The starting design is a 68-residue minibinder that rests its second helix against a helical stretch of the target, a DUF4245 domain-containing protein from Cellulomonas. Structures and outcomes here all come from computation, with nothing measured.

Target: MTSPHRAAATGVALALSLALAGCSGGSGAPDGWTRVQDGWLQVDVPDDWTDAGALDDPWTLSRHDGDDATVELAGAPTLGYYRAAEGRGILLASMQVGGYPDFAVVEQSDPVDSGDLELTRTDFTYAAQDGGDRLEGVLWVGSDPATTKAVAVQLTGPDLPADVVDQVQDSIAVLDTDATPGT

Starting design: MTSQEQVEQALRENSDLITDNEFITISAMARLYLAKDPSLTADQVLEKAGAKSPAAKRVVDQRKRENQ

Predicted structure:
């Protein structure tokens, strides 16, 4: 079990490419956002967030805000073959058994099924360390009902920006790729 | 009957104390505890879960009342 709050100061590496001939279409994300596609997971992340290094499995996608690294996104691109509620239960169990001190669920949605995506949301808090400051978190678990390919995303930090929470939530999709779970 | 199956049976017998979501989570907690120590009994697993989960604690407390 790992905490998503590892403060790592990393340089922002932006590759700006201008290709006037043979140009492909854009990412499909709104201006200011990068659409990330990794394993089965699609999610939008702000352009100025940088790679925060992998956490322990299944959290192999990681980004944090570019300044003090106070808000972090972690993604599980190939969580496993689960319906959304089952994948959620497994991840909530891991959070309670391990790496999230004083973990507490604040609010939890029923799964919302939109055809190609069954999505749950869990709002939670935890302590940065035993006796430490409270942090906020949102956990999403999504599943493709046709394949049961499941993904997860979490945002954590001391004060989560509502616009980031909203866009991350709205952008989550499950891609039907040939990726396989690592664990 | 495995310890995991016994835990899940105890949860079903106390389904009025927990939600379906809580059942899924506690069952998954049991799997994690048993993966780390397969020798745990169902009661030991439930005690460990009850230390972390208020829902599991309700089941543990009810079982203690029934077994007194």

At one end of the interface, binder Asn21 hydrogen-bonds to target Arg88. The rest is largely nonpolar: binder Ile24 lies against target Gly89, Thr25 against Leu92 and Ala93, and Ala28 against Ile90. Further along, binder Met29, Leu32 and Tyr33 gather around target Val97, with Met29 also reaching Ala93, and Leu32 both Ala93 and Ser94. This design is the first reference, and every mutation is in the binder.

## Round 1

Valine in place of Ile24, with leucine in place of Met29, ranks far lower. No reliable pose emerges. Though conservative, the mutations shorten the reach toward target Gly89 and put a branched chain against Ala93 and Val97, and either could spoil the fit.

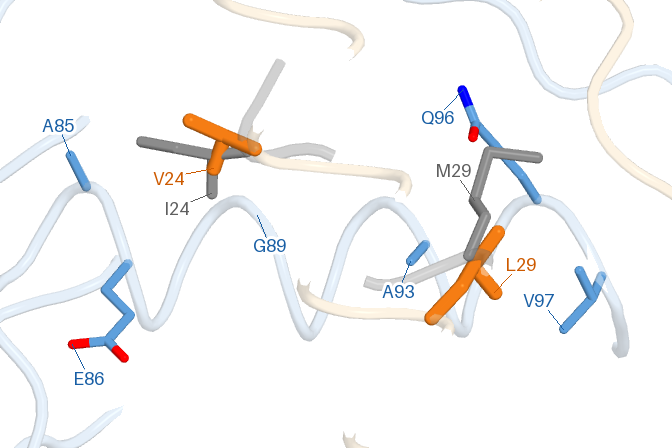
Leu29 and Val24 near target Gly89, Ala93 and Val97, with old side chains gray, new ones orange and target residues blue. Throughout, dashed lines are the polar contacts of just the one model drawn; the discussion ignores those that don't recur across predictions.

## Round 2

Arginine in place of both Thr25 and Gln62 brings a large predicted loss. The binder's placement becomes uncertain. Gln62 has no steady contact, so suspicion falls on the long, charged chain where threonine met target Leu92 and Ala93.

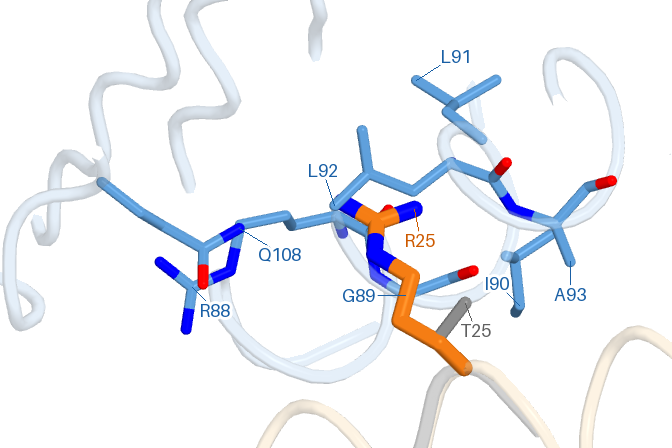
Arg25, overlaid on the earlier pose, near target Leu92 and Ala93.

## Round 3

With aspartate in place of Glu22 and alanine in place of Lys48, the design ranks higher. Neither position touches the target steadily, before or after, so contacts leave the gain unexplained. Both mutations carry forward in the new reference.

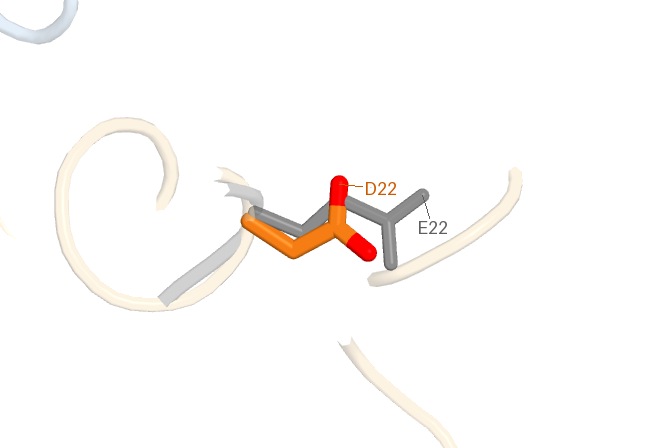
Asp22 in place of Glu22, with no target residue close enough to draw.

## Round 4

Asparagine in place of Ile24 and methionine in place of Leu32 make a design far inferior by the score. It finds no dependable pose. A polar amide may cover target Gly89 poorly, and flexible methionine may lose leucine's fit against Ala93, Ser94 and Val97.

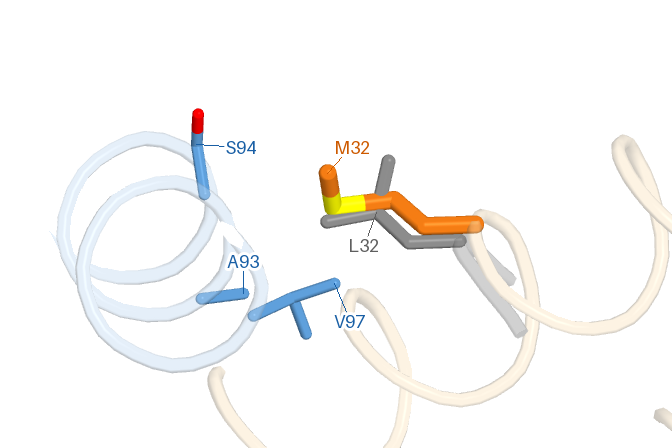
Met32 beside target Ala93, Ser94 and Val97.

## Round 5

A large predicted loss follows from leucine in place of Asn21 and valine in place of Ala28. The complex cannot be modelled with confidence. Leucine's side chain cannot hydrogen-bond to target Arg88, while valine may crowd Ile90.

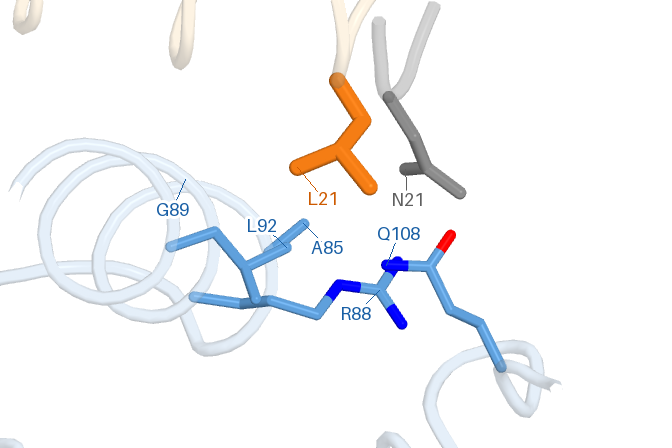
Leu21 near target Ala85 and Arg88.

## Round 6

Aspartate in place of Asn21, alongside lysine in place of Ala51, ranks far higher. The hydrogen bond to target Arg88 becomes a salt bridge, as a carboxylate of nearly the same shape now meets arginine's positive charge. That is the likelier cause, since position 51 has no steady contact either way, but the mutations are not tested separately.

Both stay in the new reference. In this design, binder Met29 and Lys52 also lie against target Gln96, and Ile24 only grazes the target.

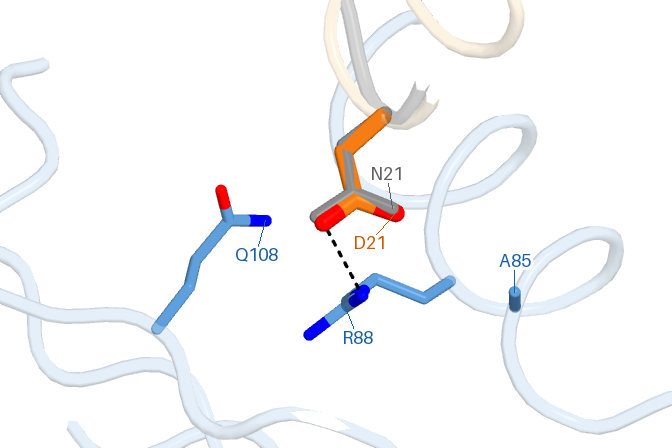
Asp21 with target Ala85, Arg88 and Gln108.

## Round 7

Arginine in place of Thr25, this time with alanine in place of Arg58, is far inferior by the score. Arg25 keeps the packing on target Leu92 and Ala93 and adds a hydrogen bond to Gln96. Binder Lys52 also gains hydrogen bonds to Gln96, and Ile24 settles against target Glu86. Position 58 stays out of steady contact. The added contacts do not explain the loss, though confining a long, charged chain may cost more than they return.

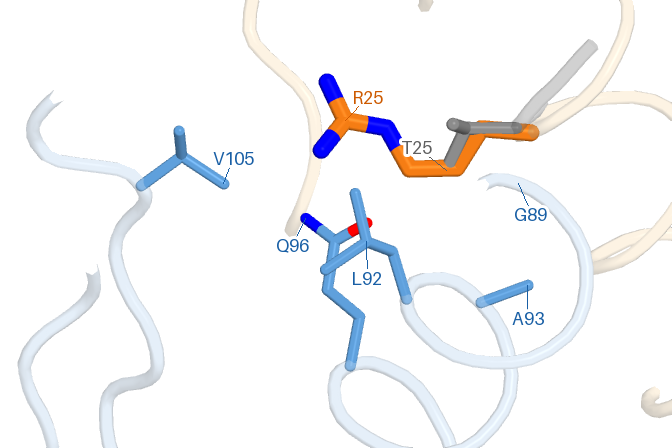
Arg25 among target Leu92, Ala93 and Gln96.

## Round 8

The variant with phenylalanine in place of Met29 and glutamate in place of Arg31 ranks far lower. Its pose is unresolved. A rigid ring may not follow target Ala93, Gln96 and Val97 as methionine does. Arg31 has no steady target contact, but reversing its charge could disturb the binder itself.

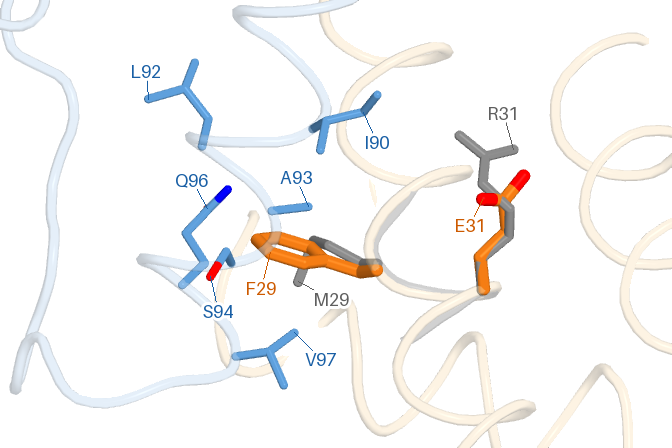
Phe29 and Glu31, overlaid on the earlier pose, near target Ala93, Gln96 and Val97.

## Round 9

Histidine in place of Leu32 and phenylalanine in place of Tyr33 give a large predicted loss. His32 still meets target Ala93, Ser94 and Val97, Phe33 still meets Val97, and binder Ile24 gains packing on Glu86. With the same partners retained, the cause may be chemical: a polar ring on a mostly nonpolar patch, or the missing tyrosine hydroxyl.

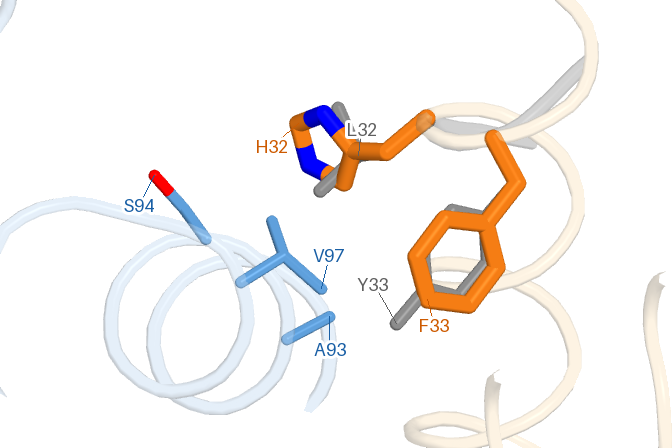
His32 and Phe33 beside target Ala93, Ser94 and Val97.

## Round 10

Putting leucine in place of Ala28 and tyrosine in place of Lys36 ranks the design far lower. No convincing pose remains. Lys36 only brushes target Val97, whereas Ala28 sits against Ile90. As with valine earlier, extra bulk there may hold the helices apart.

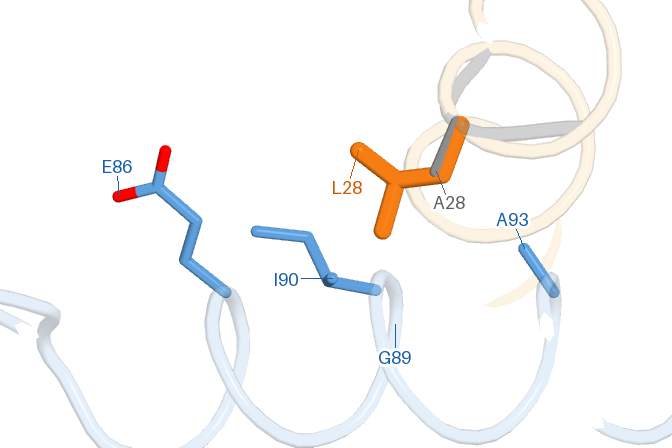
Leu28, overlaid on the earlier pose, near target Gly89, Ile90 and Ala93.

## Round 11

Asparagine in place of both Asp21 and Ile26 is far inferior by the score. The salt bridge to target Arg88 reverts to a hydrogen bond, supporting the idea that the charge matters. Position 26 has no steady target contact in either form, but losing a hydrophobic side chain could also unsettle the binder's fold.

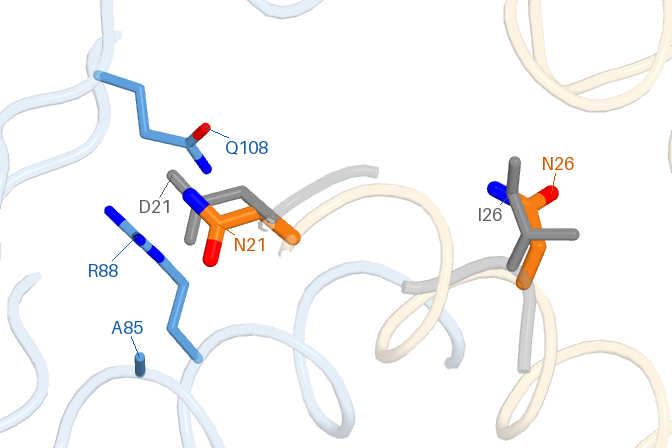
Asn21 and Asn26, with target Ala85, Arg88 and Gln108.

## Round 12

Methionine in place of Tyr33, paired with serine in place of Lys52, produces a large predicted loss. The binder adopts a different pose. Met33 touches target Ala93 as well as Val97, while the short Ser52 gives up lysine's packing on Gln96 and just skims Gly89 and Ala93. The original pair may help set the binder's orientation.

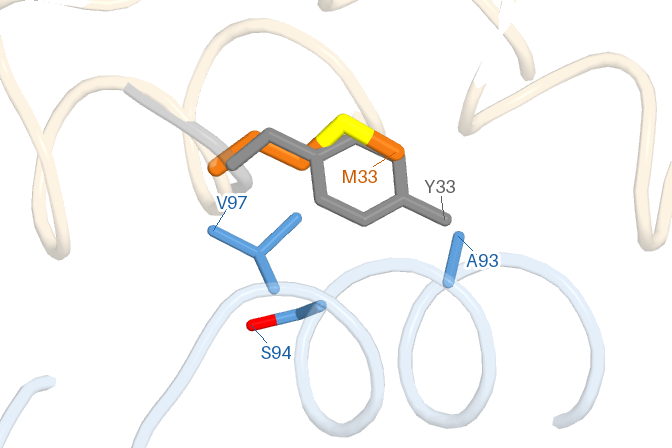
Met33 near target Ala93, Ser94 and Val97, with the old binder overlaid on the new pose.

## Round 13

With tyrosine in place of Asp21 and leucine in place of Ala28, the design ranks far lower. It has no trustworthy pose. Tyrosine removes the charge facing target Arg88, and leucine again adds bulk at Ile90; either might be enough.

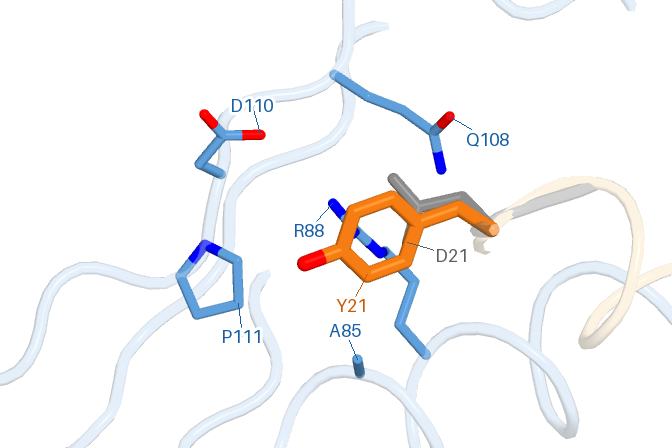
Tyr21, overlaid on the earlier pose, near target Arg88, Gln108 and Asp110.

## Round 14

Asparagine in place of Ile24 and leucine in place of Thr25 lead to a large predicted loss. The docking is again uncertain. Ile24 only lightly touches target Ala85, Glu86 and Gly89, but may still provide useful nonpolar cover. Leucine suits Leu92 and Ala93 chemically, yet may be too large for threonine's space.

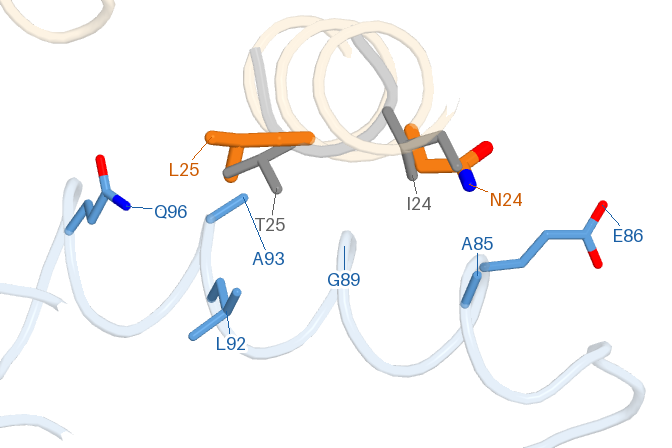
Leu25 and Asn24 near target Glu86, Gly89, Leu92 and Ala93.

## Round 15

Glutamine in place of Thr25, with arginine in place of Lys64, ranks far lower. Gln25 keeps target Ala93, trades Leu92 for Gly89 and hydrogen-bonds to Gln96. Binder Lys52 gains a hydrogen bond to the Gln96 backbone, and Ile24 packs against Glu86. Position 64 makes no steady contact before or after. As in round 7, extra bonds accompany a loss, perhaps because a compact residue fits position 25 best.

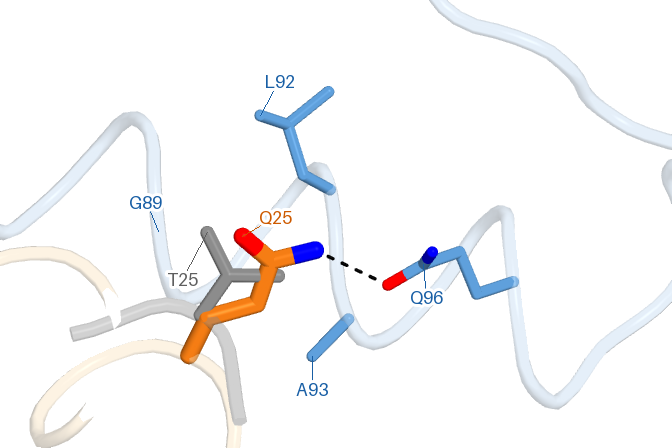
Gln25 among target Gly89, Leu92, Ala93 and Gln96.

## The final design

The best design comes from round 6. It carries Asp21, Asp22, Ala48 and Lys51, ranks far higher than the start and has a confidently predicted interface.

Final sequence: MTSQEQVEQALRENSDLITDDDFITISAMARLYLAKDPSLTADQVLEAAGKKSPAAKRVVDQRKRENQ

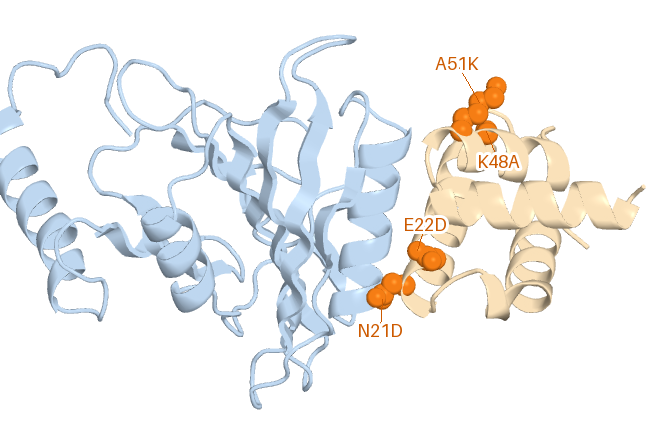
The final complex, with the target pale blue, the binder pale orange and the side chains changed from the start as orange spheres.

## What this target wants

The predictions favor a short acidic side chain at binder position 21, paired with target Arg88, followed by a closely fitted, mostly nonpolar helix face. Its middle is small: Thr25 against target Leu92 and Ala93, and Ala28 against Ile90. Larger hydrophobic groups, Met29, Leu32 and Tyr33, surround target Val97, while Lys52 from the third helix joins Met29 at Gln96. Ile24 appears worth keeping at the edge.

The predictions disfavor a neutral residue at binder position 21, more bulk at 25 or 28, polar replacements at 24 or 32, and even mild substitutions around target Val97. Extra hydrogen bonds to target Gln96 are no assurance of better predicted binding. Because every mutation comes with a partner, each preference is an inference from pairs.